Shaping an antibody against a basic, helical site on a Cro/CI family regulator

A surface rich in lysine and arginine poses a chemical problem: each side chain ends in a well-hydrated positive charge but has a nonpolar stem, and a binder must compensate for any water it displaces. The target here, a Cro/CI family transcriptional regulator from Pseudomonadota, presents such a site, mostly on helices, to an antibody Fv. All the structures and outcomes that follow are model predictions, and none is a laboratory measurement.

Target sequence: MEELKHFLNSLSLKEQRDFAERCGTTLGYLRKSISKKSILGAEICVAIERESKGEVTRKHLVPHWEFRWPELIE

Starting Fv: VH: EVQLVESGGGLVQPGGSLRLSCAASGFTFSKADMNWVRQAPGKGLEWVGQIDAKEFKGTTHYAESVKGRFTISRDDSKNSLYLQMNSLKTEDTAVYYCARINIEEFLGIDYWGQGTTVTVSS VL: DIVMTQTPLSLSVTPGQPASISCKSSQSLKEELNYTRLNWVLQKPGQSPQRLIYEASNRFSGVPDRFSGSGSGTDFTLKISRVEAEDVGVYYCMQVLGNITFGQGTKLEIK

Numbering runs sequentially along each chain and follows no antibody convention. Binder residues are marked heavy-chain or light-chain, and CDR denotes a complementarity-determining region. Each design is made from and compared with the template, the best design so far, which is initially the starting Fv.

The first design puts phenylalanine in place of light-chain Leu33, a CDR-L1 residue that rests against target Lys5, Leu8, Arg31 and Ile34. The substitution is predicted to weaken binding, and leucine stays. The complex cannot be modelled with confidence, but a rigid ring may be too bulky for this patch.

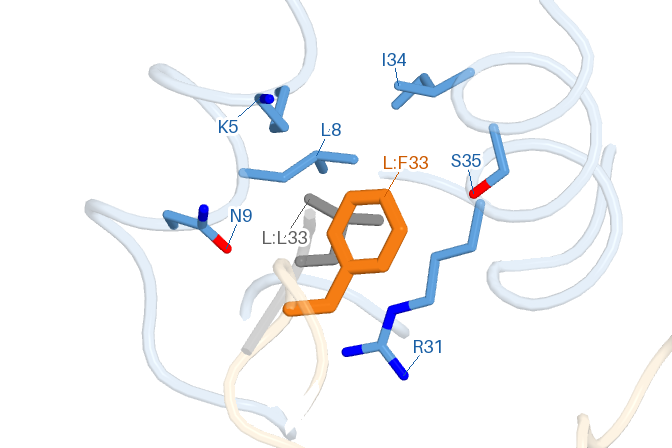
Phenylalanine (new, orange) in place of light-chain Leu33 (old, gray), with target residues including Lys5, Leu8, Arg31 and Ile34 in blue. Here and below, any dashes link polar atoms that lie close in one sampled model; some don't hold up in repeat predictions, and the text doesn't count them.

In CDR-H2, heavy-chain Phe56 lies against target Tyr29, Lys32, Ser33 and Ser38. With histidine in its place, predicted affinity falls sharply, and the template stands. No reliable pose emerges, although a smaller, more polar ring would plausibly cover this surface less well.

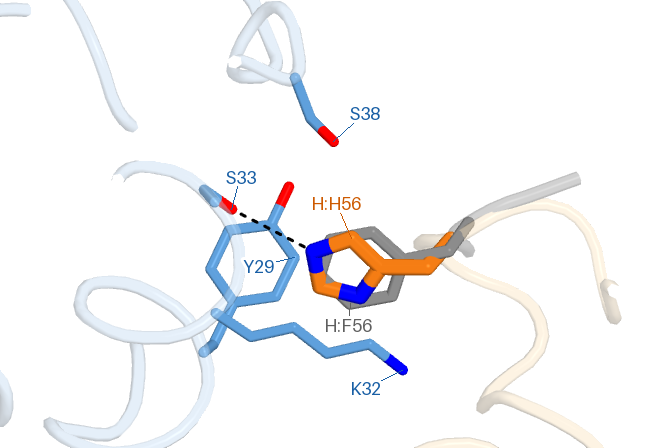
Histidine in place of heavy-chain Phe56, with target Tyr29, Lys32, Ser33 and Ser38.

Another design puts arginine in place of both heavy-chain Glu55, which touches target Tyr29 from CDR-H2, and heavy-chain Glu104, which touches target Thr26 from CDR-H3. The pair is expected to reduce affinity and is set aside. Its contacts are uncertain. Adding positive charge near a basic site probably causes repulsion, but the effects of the two substitutions cannot be separated.

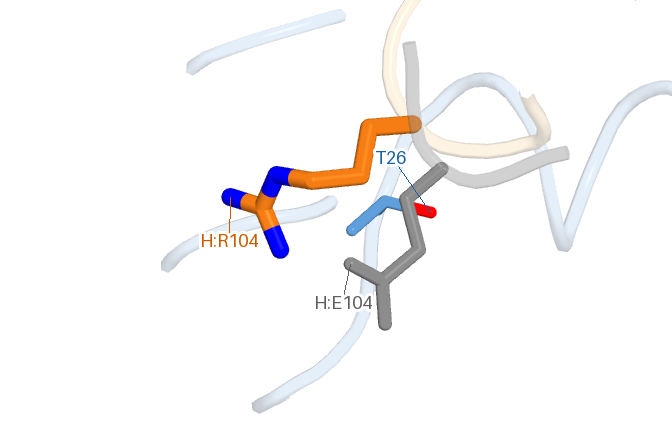
Arginine in place of heavy-chain Glu104, with target Thr26.

Heavy-chain Asp52 in CDR-H2 forms salt bridges with target Lys32 and Lys36, while light-chain Glu55 in CDR-L2 pairs with target Arg31. Phenylalanine in place of the aspartate, together with glutamine in place of the glutamate, is predicted to weaken binding, so both acids remain. The new arrangement is unresolved, but leaving the target's charges without these partners is a likely cost.

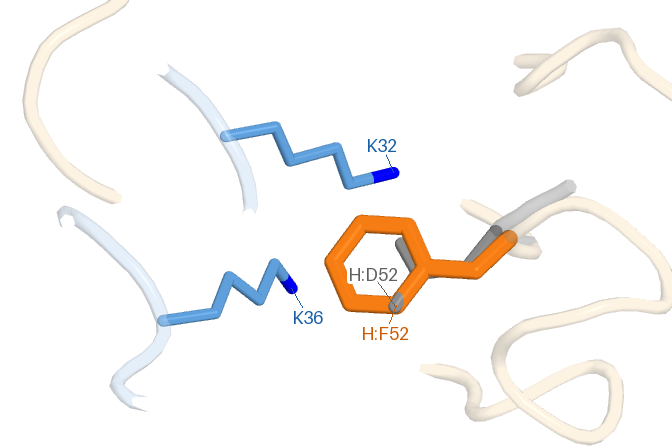
Phenylalanine in place of heavy-chain Asp52, laid onto the template's pose, with target Lys32 and Lys36.

Tyrosine is next tried in place of light-chain Leu33, amid target Lys5, Leu8, Arg31 and Ile34. Predicted affinity falls, and the template is unchanged. Although the pose is doubtful, the agreement with phenylalanine suggests that an aromatic ring fits poorly here, with or without a hydroxyl.

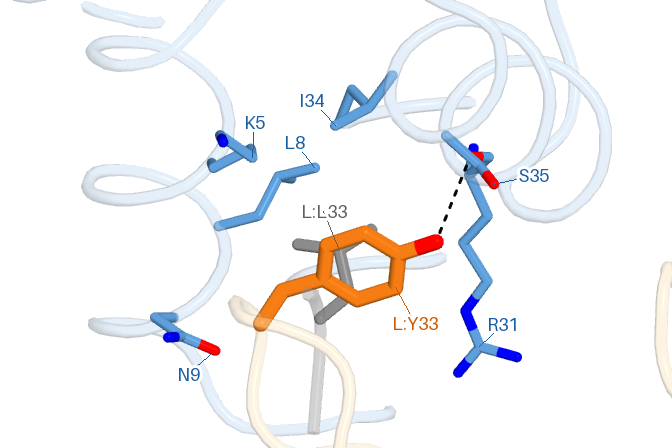
Tyrosine in place of light-chain Leu33, with target Lys5, Leu8, Arg31 and Ile34.

The next design has leucine in place of heavy-chain Ile109, a CDR-H3 residue with no persistent target contact. Predicted affinity is essentially unchanged, and isoleucine is kept. Leucine also stays clear of the target, which probably explains why the two isomers are interchangeable.

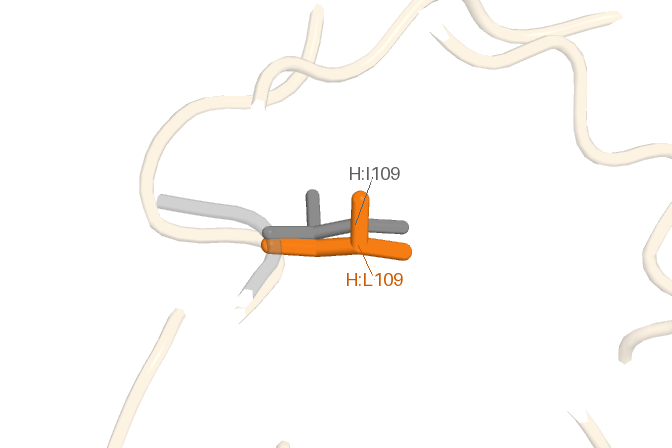
Leucine in place of heavy-chain Ile109, with no target residue near enough to show.

Tyrosine in place of heavy-chain Asp52, the partner of target Lys32 and Lys36, is now combined with asparagine in place of heavy-chain Ile103. This CDR-H3 isoleucine leans on target Lys32, and its backbone hydrogen-bonds to that of target Tyr29. The combination is expected to reduce affinity and is dropped. Without a dependable structure, lost charge pairing and lost nonpolar contact are both possible causes.

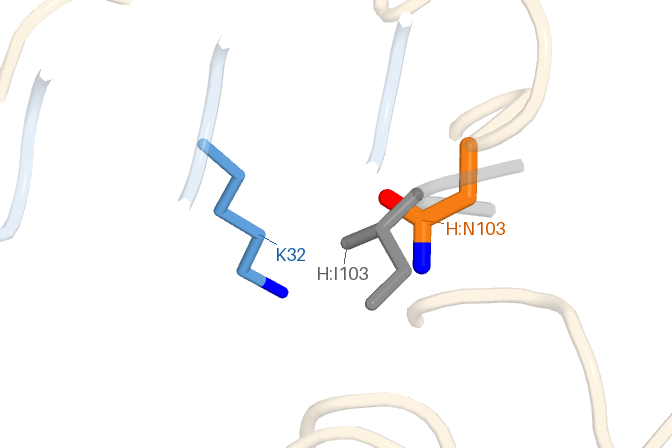
Asparagine in place of heavy-chain Ile103, with target Lys32.

A further design pairs glutamate in place of heavy-chain Phe56 with aspartate in place of light-chain Arg37. The ring covers target Tyr29, Lys32, Ser33 and Ser38, and the CDR-L1 arginine sits near the like charge of target Arg31. Binding is predicted to weaken, so neither substitution is kept. The geometry is uncertain, but losing the ring may outweigh any relief of repulsion.

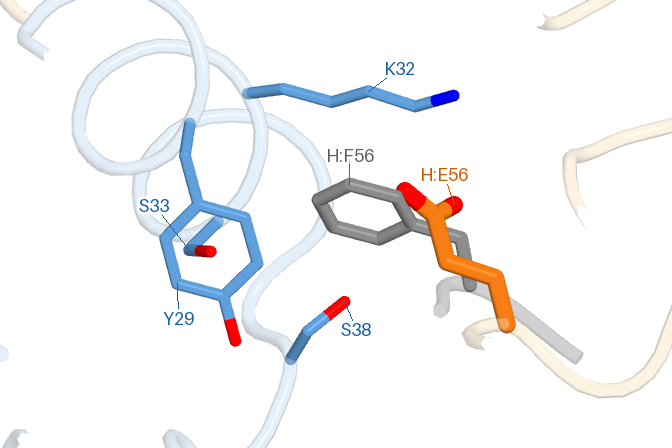
Glutamate in place of heavy-chain Phe56, laid onto the template's pose, with target Tyr29, Lys32, Ser33 and Ser38.

Proline is then put in place of heavy-chain Glu55, beside target Tyr29. Predicted affinity rises, and this design becomes the template. Proline touches the same tyrosine, so the contacts alone do not explain the gain. Its ring restricts the backbone and may steady the loop that carries heavy-chain Phe56.

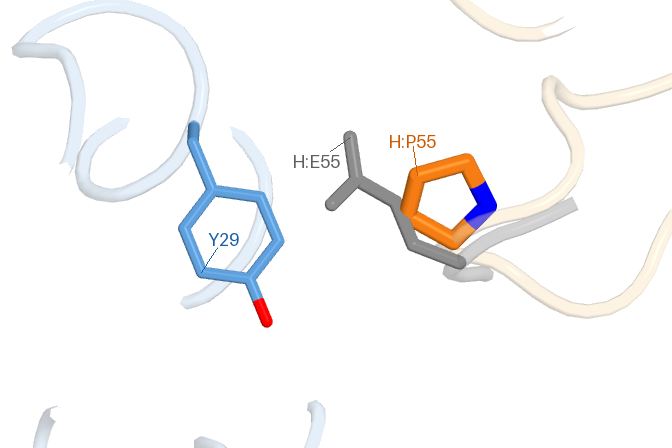
Proline in place of heavy-chain Glu55, with target Tyr29.

Light-chain Tyr35 in CDR-L1 lies against target Leu13 and Arg31 and hydrogen-bonds to target Gln16. Phenylalanine in its place is predicted to strengthen binding and is carried forward. The ring keeps its packing partners but gives up the hydrogen bond. In this template, that bond may not repay the cost of stripping water from the hydroxyl.

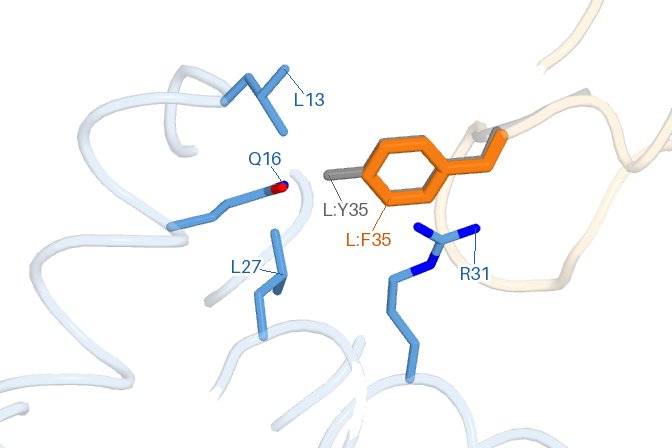
Phenylalanine in place of light-chain Tyr35, with target Leu13, Gln16, Leu27 and Arg31.

The next substitution is tryptophan in place of heavy-chain Phe106, which reaches from CDR-H3 to target Gly28, Arg31 and Lys32. It is expected to enhance affinity and joins the template. Tryptophan preserves those contacts and extends to target Ser35. Glycine leaves an opening on a helix face, and the broader indole probably covers that opening and the neighboring side-chain stems more fully.

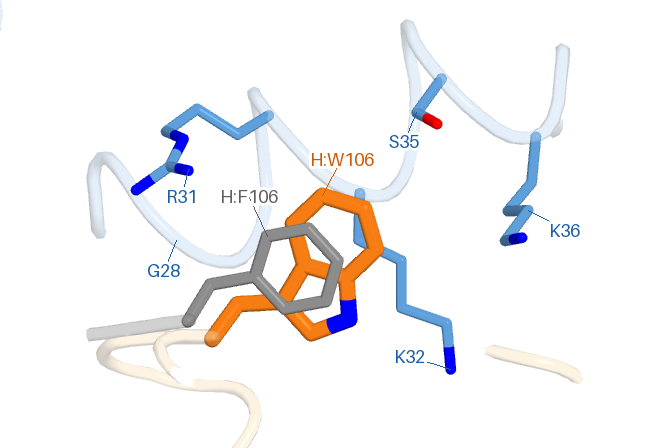
Tryptophan in place of heavy-chain Phe106, with target Gly28, Arg31, Lys32, Ser35 and Lys36.

Isoleucine then goes in place of heavy-chain Trp106, which spans target Gly28, Arg31, Lys32 and Ser35. Predicted affinity falls steeply, and tryptophan is retained. Isoleucine only grazes target Arg31, while heavy-chain Leu107 comes into contact with target Gly28 and Arg31. These aliphatic groups apparently cannot replace a broad, flat ring.

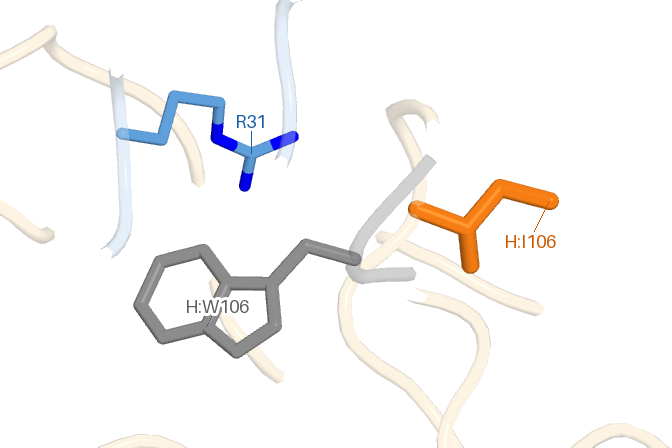
Isoleucine in place of heavy-chain Trp106, with target Arg31 and the template laid onto the new pose.

In CDR-L1, aspartate in place of light-chain Glu32 is combined with serine in place of light-chain Asn34. The glutamate touches target Lys5 and Ile34, forms salt bridges with target Lys5 and Lys37, and lies near the like charge of target Glu2. The asparagine just brushes target Asn9. Together the substitutions are predicted to strengthen binding, and both enter the template.

Aspartate keeps only the packing and salt bridge with target Lys5, and serine makes no lasting contact. Nearby, light-chain Glu31 trades its salt bridge with target Arg31 for a hydrogen bond to target Ser35, light-chain Phe35 leaves target Leu13, and light-chain Arg37 is no longer close to target Arg31. The loop may settle with less repulsion, though neither substitution can be credited alone.

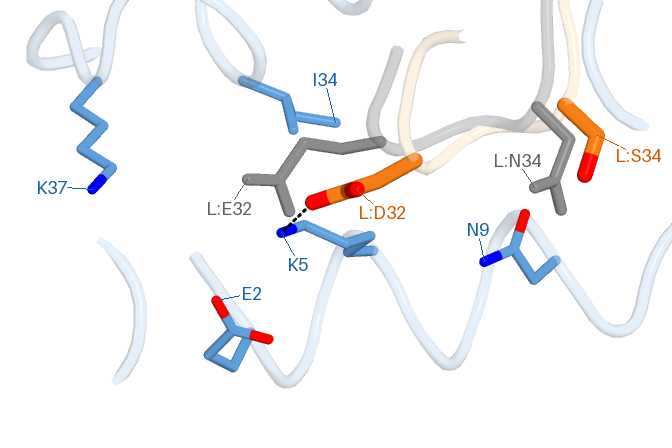
Aspartate and serine in place of light-chain Glu32 and Asn34, with target Glu2, Lys5, Asn9, Ile34 and Lys37.

Tyrosine is next put in place of light-chain Phe35, which now touches only target Arg31. Predicted affinity holds about level, and phenylalanine stays. Tyrosine meets the same arginine without regaining its bond to target Gln16, while light-chain Leu33 loses contact with target Arg31 and Ile34. The earlier preference for phenylalanine thus seems to depend on its surroundings.

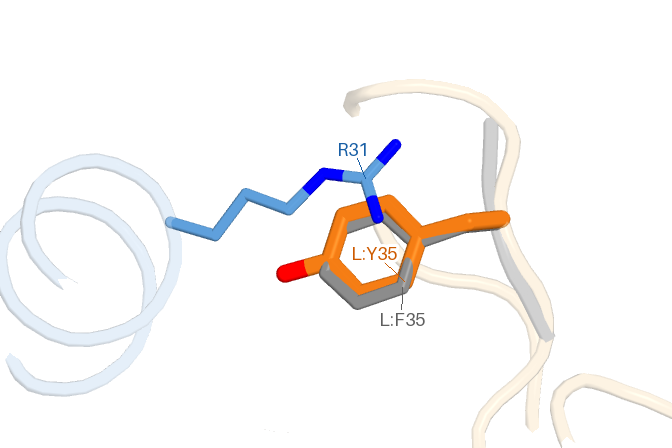
Tyrosine in place of light-chain Phe35, with target Arg31.

Another design has aspartate in place of heavy-chain Glu104 and proline in place of light-chain Glu31. The former glutamate rests on target Thr26 and makes backbone hydrogen bonds with target Thr26 and Gly28; the latter hydrogen-bonds to target Ser35. The pair is expected to reduce affinity and is not adopted. Aspartate preserves the old contacts, whereas proline makes none that persist. This points toward the light-chain substitution, through a lost bond or a constrained loop, but no design isolates it.

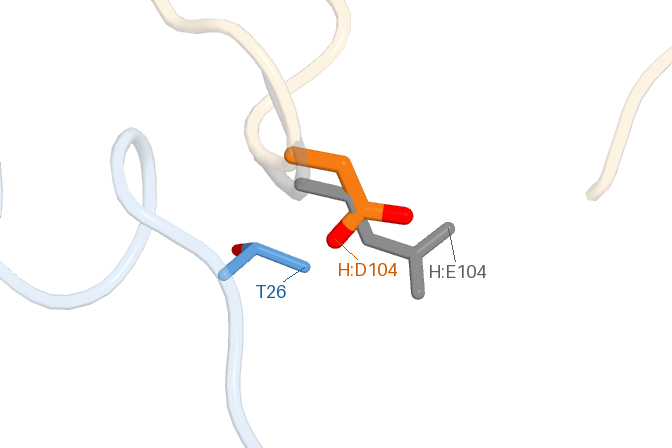
Aspartate in place of heavy-chain Glu104, with target Thr26.

With asparagine in place of heavy-chain Phe56, the ring over target Tyr29, Lys32, Ser33 and Ser38, binding is predicted to weaken greatly. The template stands. Asparagine offers only a hydrogen bond to target Ser38. Heavy-chain Asp33, Lys54 and Pro55 gain contacts with target Lys32, but heavy-chain Asp52 loses its salt bridge to it, and CDR-H3 loses backbone hydrogen bonds to target Tyr29 and Thr26. The ring therefore seems to help hold the wider heavy-chain interface in register.

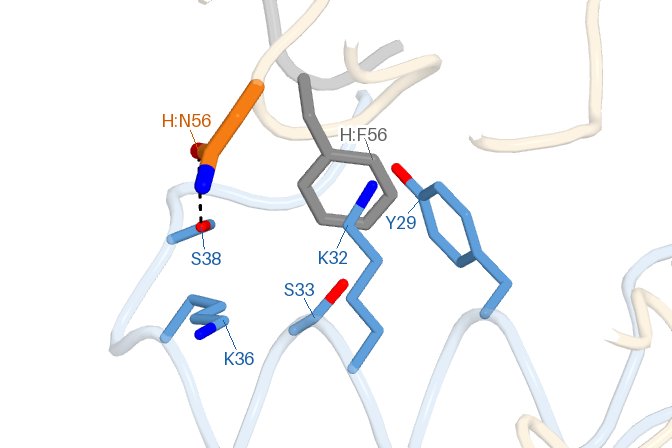
Asparagine in place of heavy-chain Phe56, with target Tyr29, Lys32, Ser33, Lys36 and Ser38.

Methionine is also tried in place of heavy-chain Phe56, on the same patch around target Tyr29 and Lys32. Predicted affinity falls by a wide margin, and phenylalanine remains. Methionine reaches the same target residues, so the contacts do not account for the loss. Taken with the other substitutions here, it suggests that flatness and rigidity matter as well as nonpolar character.

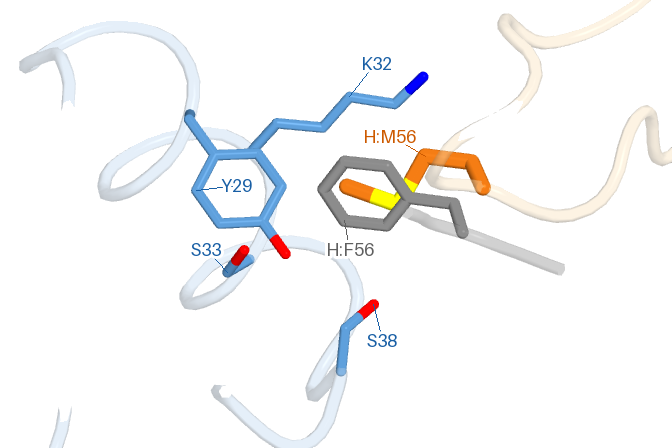
Methionine in place of heavy-chain Phe56, with target Tyr29, Lys32, Ser33 and Ser38.

Light-chain Leu33 now nestles against target Lys5, Arg31 and Ile34. Lysine in its place is predicted to weaken binding and is not kept. It merely skims target Asn9, and light-chain Asp32 loses its salt bridge to target Lys5. Light-chain Glu31 pairs with target Arg31 again, light-chain Arg37 returns near that like charge, and light-chain Phe35 regains target Leu13. A positive side chain probably cannot settle between the target's lysine and arginine, so the loop shifts.

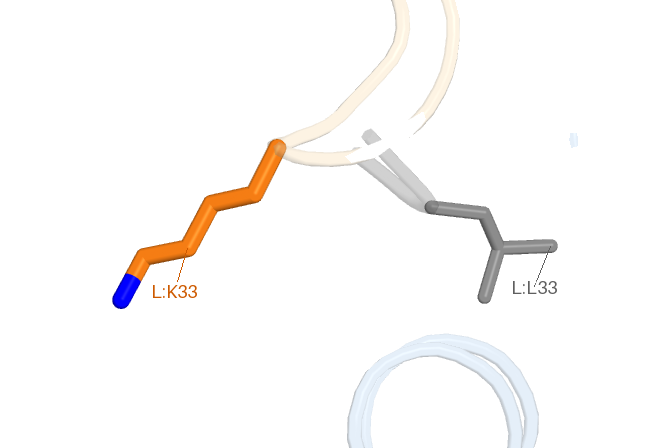
Lysine in place of light-chain Leu33, with the template laid onto the new pose and no target residue near enough to show.

The best design overall carries heavy-chain Pro55 and Trp106 with light-chain Asp32, Ser34 and Phe35. It is predicted to bind far more strongly than the starting Fv, and its interface is modelled with confidence.

Final Fv: VH: EVQLVESGGGLVQPGGSLRLSCAASGFTFSKADMNWVRQAPGKGLEWVGQIDAKPFKGTTHYAESVKGRFTISRDDSKNSLYLQMNSLKTEDTAVYYCARINIEEWLGIDYWGQGTTVTVSS VL: DIVMTQTPLSLSVTPGQPASISCKSSQSLKEDLSFTRLNWVLQKPGQSPQRLIYEASNRFSGVPDRFSGSGSGTDFTLKISRVEAEDVGVYYCMQVLGNITFGQGTKLEIK

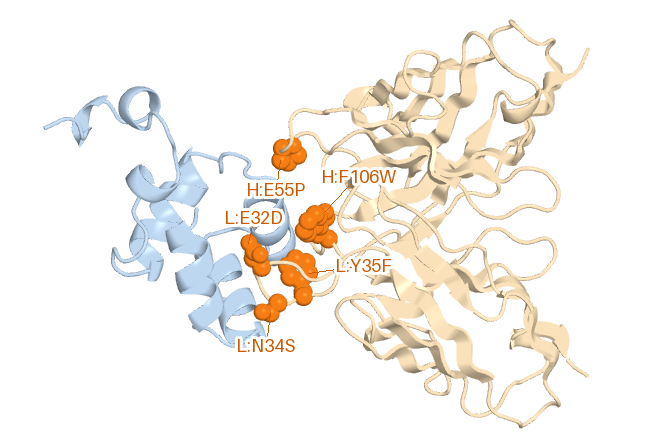
The whole final complex, with the target pale blue, the binder pale orange and side chains that differ from the start as orange spheres.

Against this target, the predictions favor closely fitted nonpolar side chains bordered by acids. Heavy-chain position 56 does best with phenylalanine over target Tyr29, Lys32, Ser33 and Ser38, and heavy-chain position 106 with tryptophan along the target helix from Gly28 to Lys36. Light-chain position 33 prefers leucine to an aromatic ring or a lysine. Around them, heavy-chain Asp33 and Asp52 pair with target Lys32, light-chain Glu55 with target Arg31, and light-chain Asp32 with target Lys5. Backbone hydrogen bonds from heavy-chain Ile103 and Glu104 and light-chain Leu97, and the bond from light-chain Glu31 to target Ser35, complete the interface.

The predictions also favor proline at heavy-chain position 55 and, in the final setting, accept phenylalanine or tyrosine at light-chain position 35. They argue against adding positive charge or removing the salt-bridging acids, though that evidence comes mostly from paired substitutions. Above all, they disfavor exchanging the rings at heavy-chain positions 56 and 106 for smaller, more polar or more flexible side chains.